# Side-chain substitutions in a minibinder for an aromatic ring hydroxylase

The target is an aromatic ring hydroxylase from Candidatus Magasanikbacteria, possibly a single domain of the protein.

Target sequence: MKNIPNKEQIIERLETIIDPELSIDIYTMGLIYDIQILNKNDVKVIMTFTTPTCPVGPMLIGEVEKEIKVLGFKNVEVEITFEPMWTPPTELRVALGI

The starting design is a helical minibinder of 68 residues: SRRRYFRQIDAMLEQIPPEEMESTLRRVERLIEQYGGTGVDPEALARLYVFRERLKRRIERAEAAAAQ

Computed backbone of the complex, before any changes:
Amino acid sequence: MKNIPNKEQIIERLETIIDPELSIDIYTMGLIYDIQILNKNDVKVIMTFTTPTCPVGPMLIGEVEKEIKVLGFKNVEVEITFEPMWTPPTELRVALGI
Amino acid sequence: SRRRYFRQIDAMLEQIPPEEMESTLRRVERLIEQYGGTGVDPEALARLYVFRERLKRRIERAEAAAAQ
Repeated sequence: MKNIPNKEQIIERLETIIDPELSIDIYTMGLIYDIQILNKNDVKVIMTFTTPTCPVGPMLIGEVEKEIKVLGFKNVEVEITFEPMWTPPTELRVALGI
Repeated sequence: SRRRYFRQIDAMLEQIPPEEMESTLRRVERLIEQYGGTGVDPEALARLYVFRERLKRRIERAEAAAAQ
């Protein structure tokens, strides 16, 4: 049965995108705030960076768009927000000892 | 120190909402995999292993309570 790719499949693609500073995937880091599948062609991702001045931000946005398009979506909108500002998830704090 | 390490992990576990325990476990498994692949931070791995074990126990207790 052929269906529109689901949210879990999008998450799996996002888990392949590695933040170069921590060497941890951007989904596990908690950088993805929301994933909205609007229809069979369109996805919106609301995400953040560890800081507002993240120098690799444009590269990460490009990788998000690319990986979601691999699933067959034609249009990917990436919205960057710092409301709220990123804080590390509990499990990342455990790994970092903070 | 190990005493601070254990107290910190227990306190962190208590802050996880029940509905987030399974997704937290997924991310812990991903972190263990990524830290284990680099091999450069055995203390991070040790902390993650203890956290994972205790999180699994909390999930099991919640499931047992729901089944009573």

The target's site combines the acidic Glu8, Glu15 and Asp25, a patch formed by Ile24, Tyr27 and Thr28, and a helix from Thr90 to Leu96. All structures and binding effects here are computed, not measured.

Each variant is made from, and compared with, the best design so far, called the working design. Substituted residues always belong to the binder.

## Ser23 to Leu

Ser23, in helix 2, has no steady contact with the target. Evaluation of leucine here predicts improved binding, and the variant becomes the working design. Leu23 packs against target Tyr27, whose backbone also gains a hydrogen bond from binder Arg27. The longer, nonpolar side chain probably covers aromatic surface that serine cannot reach.

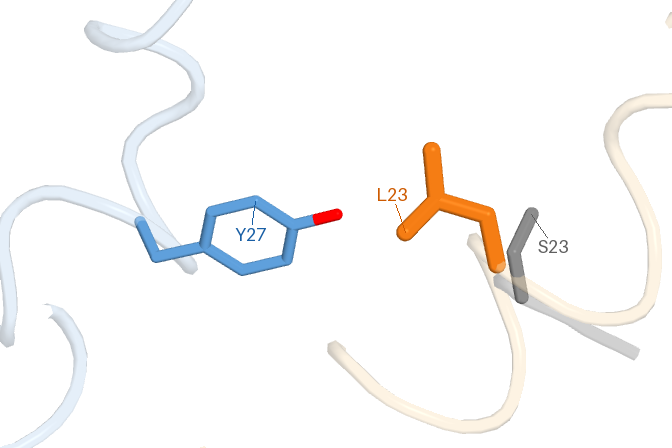
Ser23 to Leu beside target Tyr27, with the old side chain gray, the new one orange and target residues blue. These views use one predicted model apiece and draw its polar contacts as dashes; the text goes by what most predictions agree on, which may be fewer bonds.

## Arg27 to Trp, Val28 to Glu and Arg47 to Glu

Arg27 hydrogen-bonds to the backbone of target Tyr27 and packs against Thr28 and Glu91, which binder Val28 grazes. Arg47, in helix 3, hydrogen-bonds to the backbone of target Val94 and Ala95. This variant will presumably bind far more weakly and is discarded. It has no reliable pose. Removing two positive charges and adding two negative ones plausibly suits an acidic site poorly.

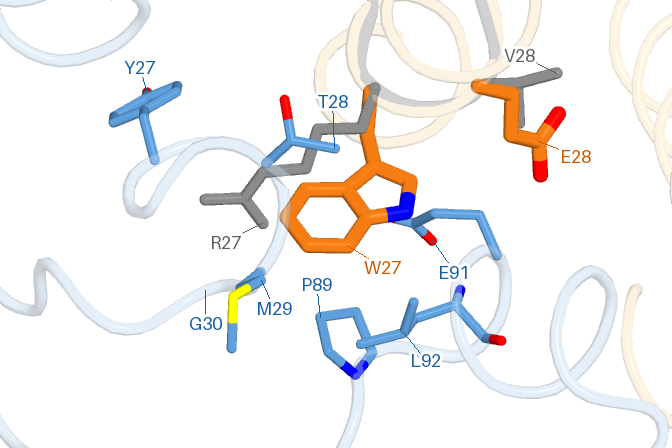
Arg27 to Trp and Val28 to Glu, overlaid on the earlier pose near target Tyr27, Thr28 and Glu91.

## Phe51 to Ala

Phe51, in helix 3, rests against target Thr90, Glu91 and Val94. The model suggests that alanine severely hinders recognition, so phenylalanine stays. No dependable pose emerges, which suggests that the ring's broad packing surface anchors the complex.

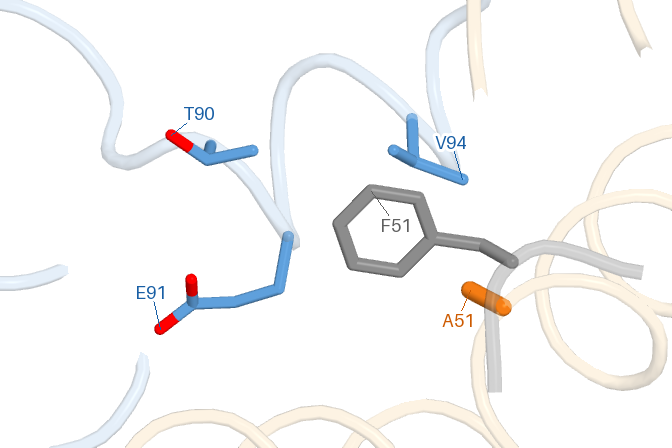
Phe51 to Ala with target Thr90, Glu91 and Val94.

## Thr24 to Ser and Arg26 to His

In helix 2, Thr24 packs against target Glu91, while Arg26 forms salt bridges with target Glu8 and Glu15. The pair of substitutions is predicted to help binding, and both are carried forward. Ser24 adds a hydrogen bond to Glu91, and His26 trades the salt bridges for a hydrogen bond to Glu15. Binder Arg27 reaches target Pro89, although Leu23 and Arg27 both lose touch with target Tyr27. The serine's new bond may offset these losses, but neither substitution is tested alone.

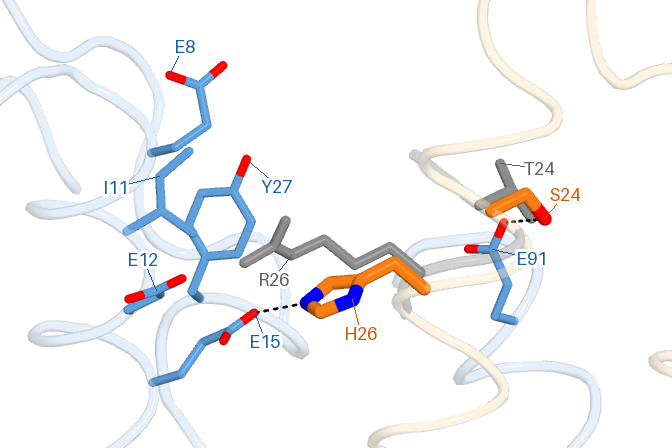
Thr24 to Ser and Arg26 to His near target Glu8, Glu15 and Glu91.

## Leu31 to Phe

Leu31, in helix 2, nestles among target Ile24, Thr28, Glu91 and Leu92. The phenylalanine variant is expected to bind much more weakly, and leucine is kept. The ring touches the same residues, but binder Ser24, Arg27 and Arg30 lose packing against target Glu91, Pro89 and Glu15, respectively. Its bulk may keep the helix from seating closely.

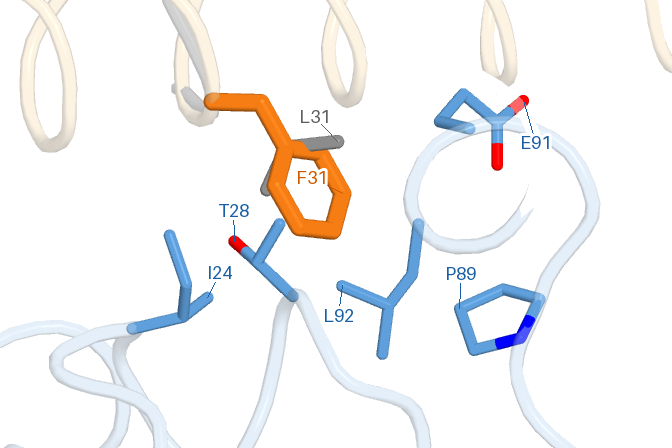
Leu31 to Phe among target Ile24, Thr28, Glu91 and Leu92.

## Val28 to Arg and Arg47 to Tyr

Val28 lightly brushes target Glu91, and Arg47 hydrogen-bonds to the backbone of target Val94 and Ala95. The model suggests that these substitutions greatly impair recognition, and neither is retained. The binder cannot be placed with confidence. Crowding at position 28 and lost hydrogen bonds at 47 could both contribute.

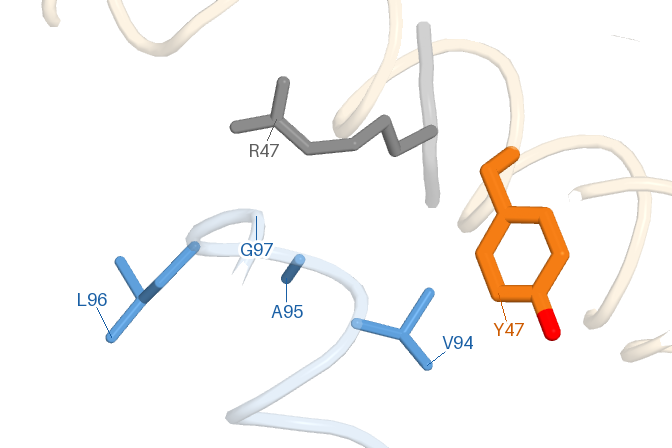
Arg47 to Tyr beside target Val94, Ala95, Leu96 and Gly97.

## Leu13 to Val, His26 to Arg and Gln34 to Tyr

Leu13, in helix 1, has no steady target contact. His26 hydrogen-bonds to target Glu15, and Gln34, in helix 2, packs against target Ile24 and Asp25 and hydrogen-bonds to the latter. Together the substitutions are computed to improve binding, giving a new working design.

Val13 stays off the interface, Arg26 restores the salt bridges to Glu8 and Glu15, and Tyr34 keeps the glutamine's contacts. Binder Leu23 regains target Tyr27, while binder Tyr35 loses Ile24. Charge pairing and a broader packing surface at 34 are plausible benefits, but their shares cannot be separated.

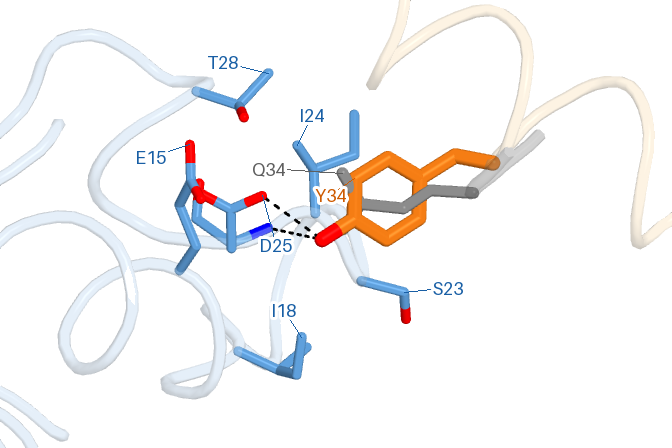
Gln34 to Tyr next to target Ile24 and Asp25.

## Arg47 to Tyr

Besides its backbone hydrogen bonds to target Val94 and Ala95, Arg47 packs against Val94 and Gly97. With tyrosine as the only substitution, binding will presumably be weaker, so arginine remains. Tyr47 only skims Val94, and new target contacts from binder Tyr5 and Ile9 apparently do not compensate. Arginine likely suits the exposed carbonyls at the end of the target helix. The milder loss suggests that Val28 to Arg contributed to the earlier decline, though the working design has since changed.

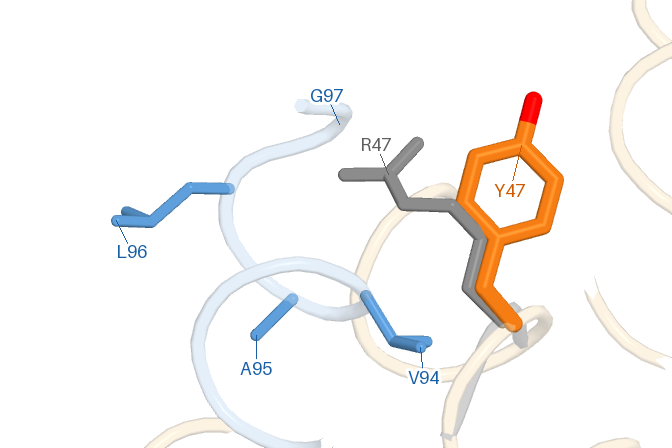
Arg47 to Tyr near target Val94, Ala95 and Gly97.

## Arg30 to Tyr and Tyr35 to Glu

In helix 2, Arg30 forms a salt bridge with target Asp25, hydrogen-bonds to the Glu15 backbone and packs against Thr28. Tyr35 lies against target Ala95. The model suggests much poorer recognition, and the variant is dropped. Tyr30 merely packs against Glu15, Glu35 finds no steady partner, and binder Arg27 loses a hydrogen bond to the Thr28 backbone. Lost charge pairing and lost packing may both matter.

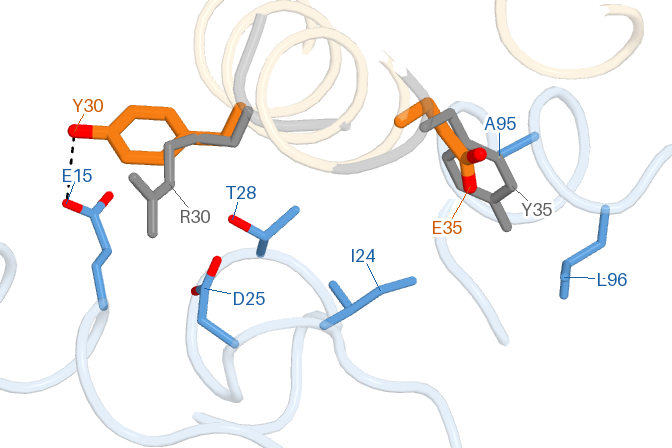
Arg30 to Tyr and Tyr35 to Glu with target Glu15, Asp25 and Ala95.

## Arg26 to Phe, Arg27 to Leu and Ala44 to Met

Arg26 pairs with target Glu8 and Glu15, and Arg27 with target Glu91. Ala44, in helix 3, touches target Ala95. The combination is predicted to hurt binding badly and is set aside. Its pose is uncertain. Nonpolar side chains cannot replace the salt bridges, and methionine may crowd Ala95.

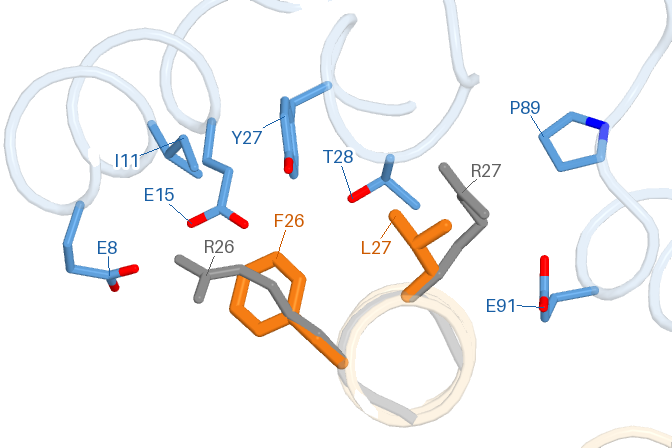
Arg26 to Phe and Arg27 to Leu, superimposed on the earlier pose near target Glu8, Glu15 and Glu91.

## Leu23 to Arg, Arg27 to Lys and Arg30 to Ala

Leu23 covers target Tyr27, Arg27 engages target Thr28, Pro89 and Glu91, and Arg30 pairs with target Asp25. This variant is expected to bind far more weakly and is not kept. Arg23 gains a salt bridge to target Glu8, but Lys27 lacks the arginine's salt bridge and backbone hydrogen bond. Ala30 scarcely reaches the target, and binder Tyr34 loses Asp25. One new ion pair apparently cannot replace this polar network.

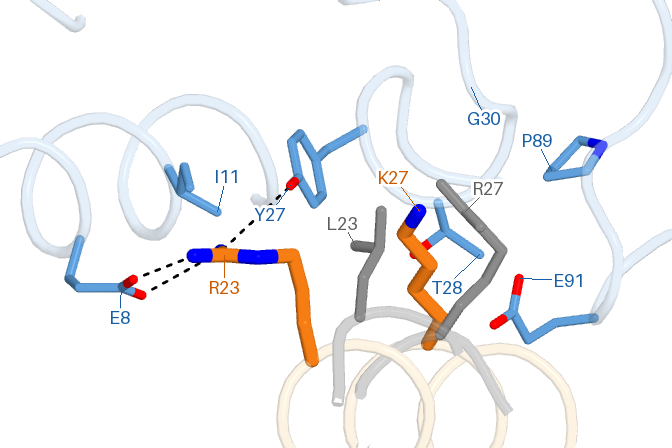
Leu23 to Arg and Arg27 to Lys near target Glu8, Tyr27, Thr28 and Glu91.

## Tyr49 to Arg

Tyr49, in helix 3, makes no steady target contact. The model suggests that arginine leaves recognition about the same, and the working design stands. Arg49 also finds no partner, so positive charge away from the interface seems to offer little.

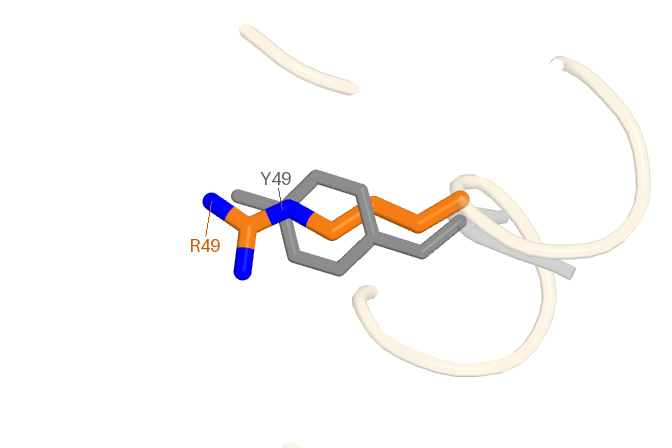
Tyr49 to Arg, with no target residue close enough to be drawn.

## Arg27 to Glu, Ala44 to Leu and Arg47 to Lys

Arg27 pairs with target Glu91, Ala44 touches target Ala95, and Arg47 bonds to the neighboring target backbone. The computed effect is a large loss of binding, so the substitutions are rejected. No trustworthy pose results. Glu27 would likely repel Glu91, leucine adds bulk, and lysine offers fewer hydrogen-bonding options than arginine.

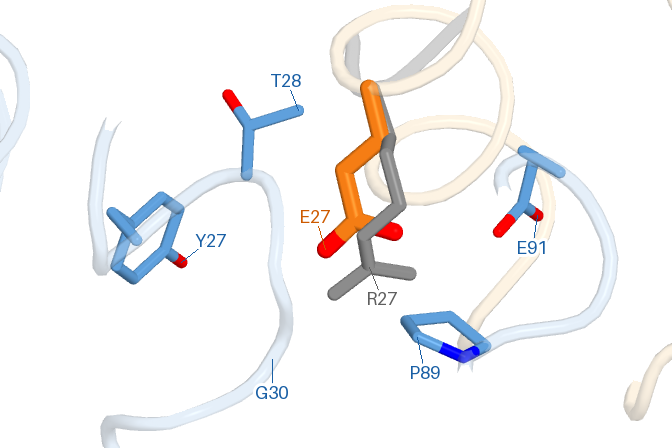
Arg27 to Glu, laid onto the earlier pose near target Thr28, Pro89 and Glu91.

## Ala44 to Phe

The methyl group of Ala44 meets target Ala95. The phenylalanine variant will presumably bind much more weakly, and alanine stays. Phe44 reaches target Leu96 as well, and binder Tyr5 and Ile9 gain target contacts, so the contacts do not explain the loss. The position may simply lack room for a ring.

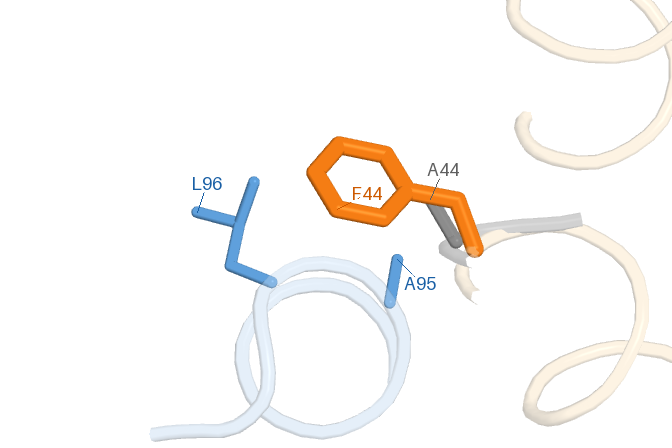
Ala44 to Phe beside target Ala95 and Leu96.

## Tyr35 to Ser, Ala44 to Ile and Leu48 to Ile

All three original residues pack around target Ala95. The model suggests that replacing them sharply hinders recognition, and the working design is unchanged. Both isoleucines still touch Ala95, but Ser35 falls away, and binder Arg47 loses its Ala95 hydrogen bond and its contact with target Gly97. The branched side chains may shift helix 3.

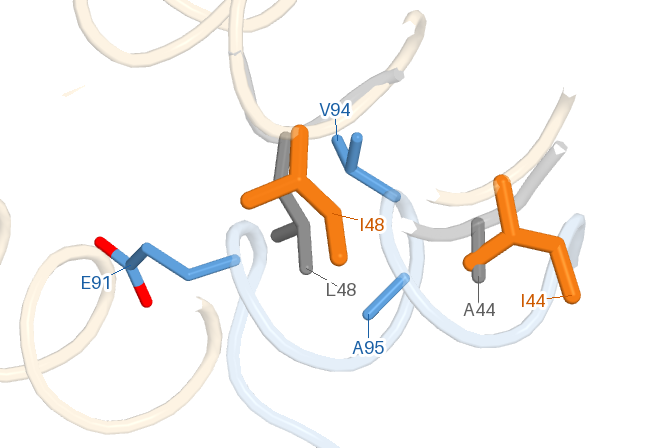
Ala44 to Ile and Leu48 to Ile with target Glu91, Val94 and Ala95.

## Ile16 to Gln, Ser24 to Asn and Arg27 to Asp

Each original residue meets target Glu91: Ile16 faintly from a loop, Ser24 through a hydrogen bond and Arg27 through a salt bridge. The substitutions are predicted to weaken binding greatly and are discarded. The pose is unresolved. Repulsion between Asp27 and Glu91 is a plausible cause, though not an isolated one.

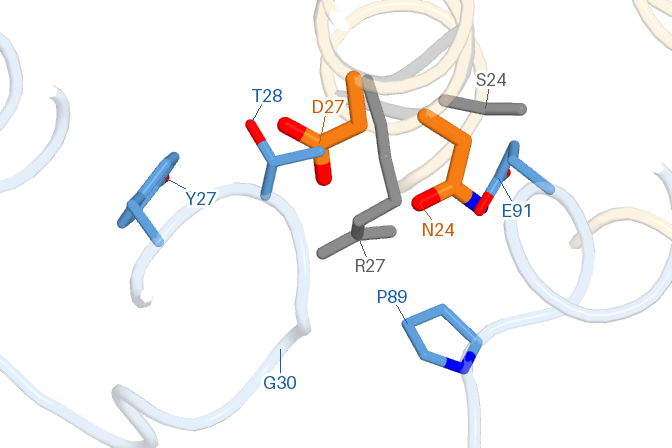
Ser24 to Asn and Arg27 to Asp, overlaid on the earlier pose near target Thr28 and Glu91.

## What this target wants from a binder

The best design carries Leu13 to Val, Ser23 to Leu, Thr24 to Ser and Gln34 to Tyr. It has a confidently modelled interface and is predicted to bind far better than the starting design.

Final sequence: SRRRYFRQIDAMVEQIPPEEMELSLRRVERLIEYYGGTGVDPEALARLYVFRERLKRRIERAEAAAAQ

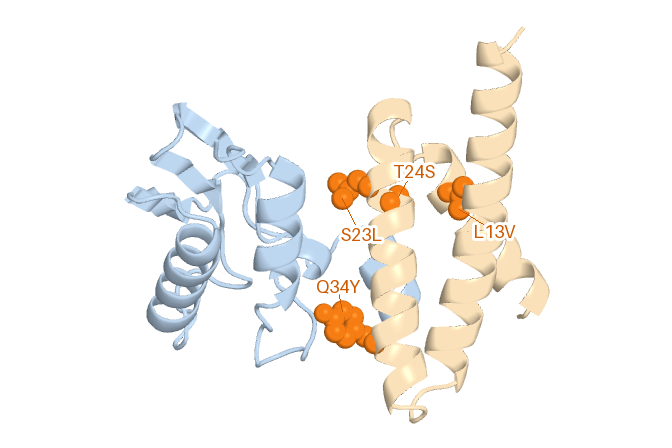
The final complex, with the target pale blue, the binder pale orange and side chains that differ from the start as orange spheres.

The predictions favor arginines at binder positions 26, 27 and 30, facing target Glu8 and Glu15, Glu91, and Asp25, respectively. This evidence comes from combined substitutions, and histidine at 26 appears workable. Arg47 suits the target backbone at Val94 and Ala95, while Ser24 and Tyr34 supply hydrogen bonds to Glu91 and Asp25.

For packing, they favor binder Leu23 on target Tyr27, Leu31 between target Ile24 and Leu92, and Phe51 against target Thr90, Glu91 and Val94, where the unvaried binder Met12 also lies. Binder Tyr35, Leu48 and a small Ala44 surround target Ala95.

The predictions argue against acidic residues facing the target's carboxylates, replacing the interface arginines, trimming Phe51, and adding bulk at positions 31 or 44, even when the larger side chain keeps or gains contacts.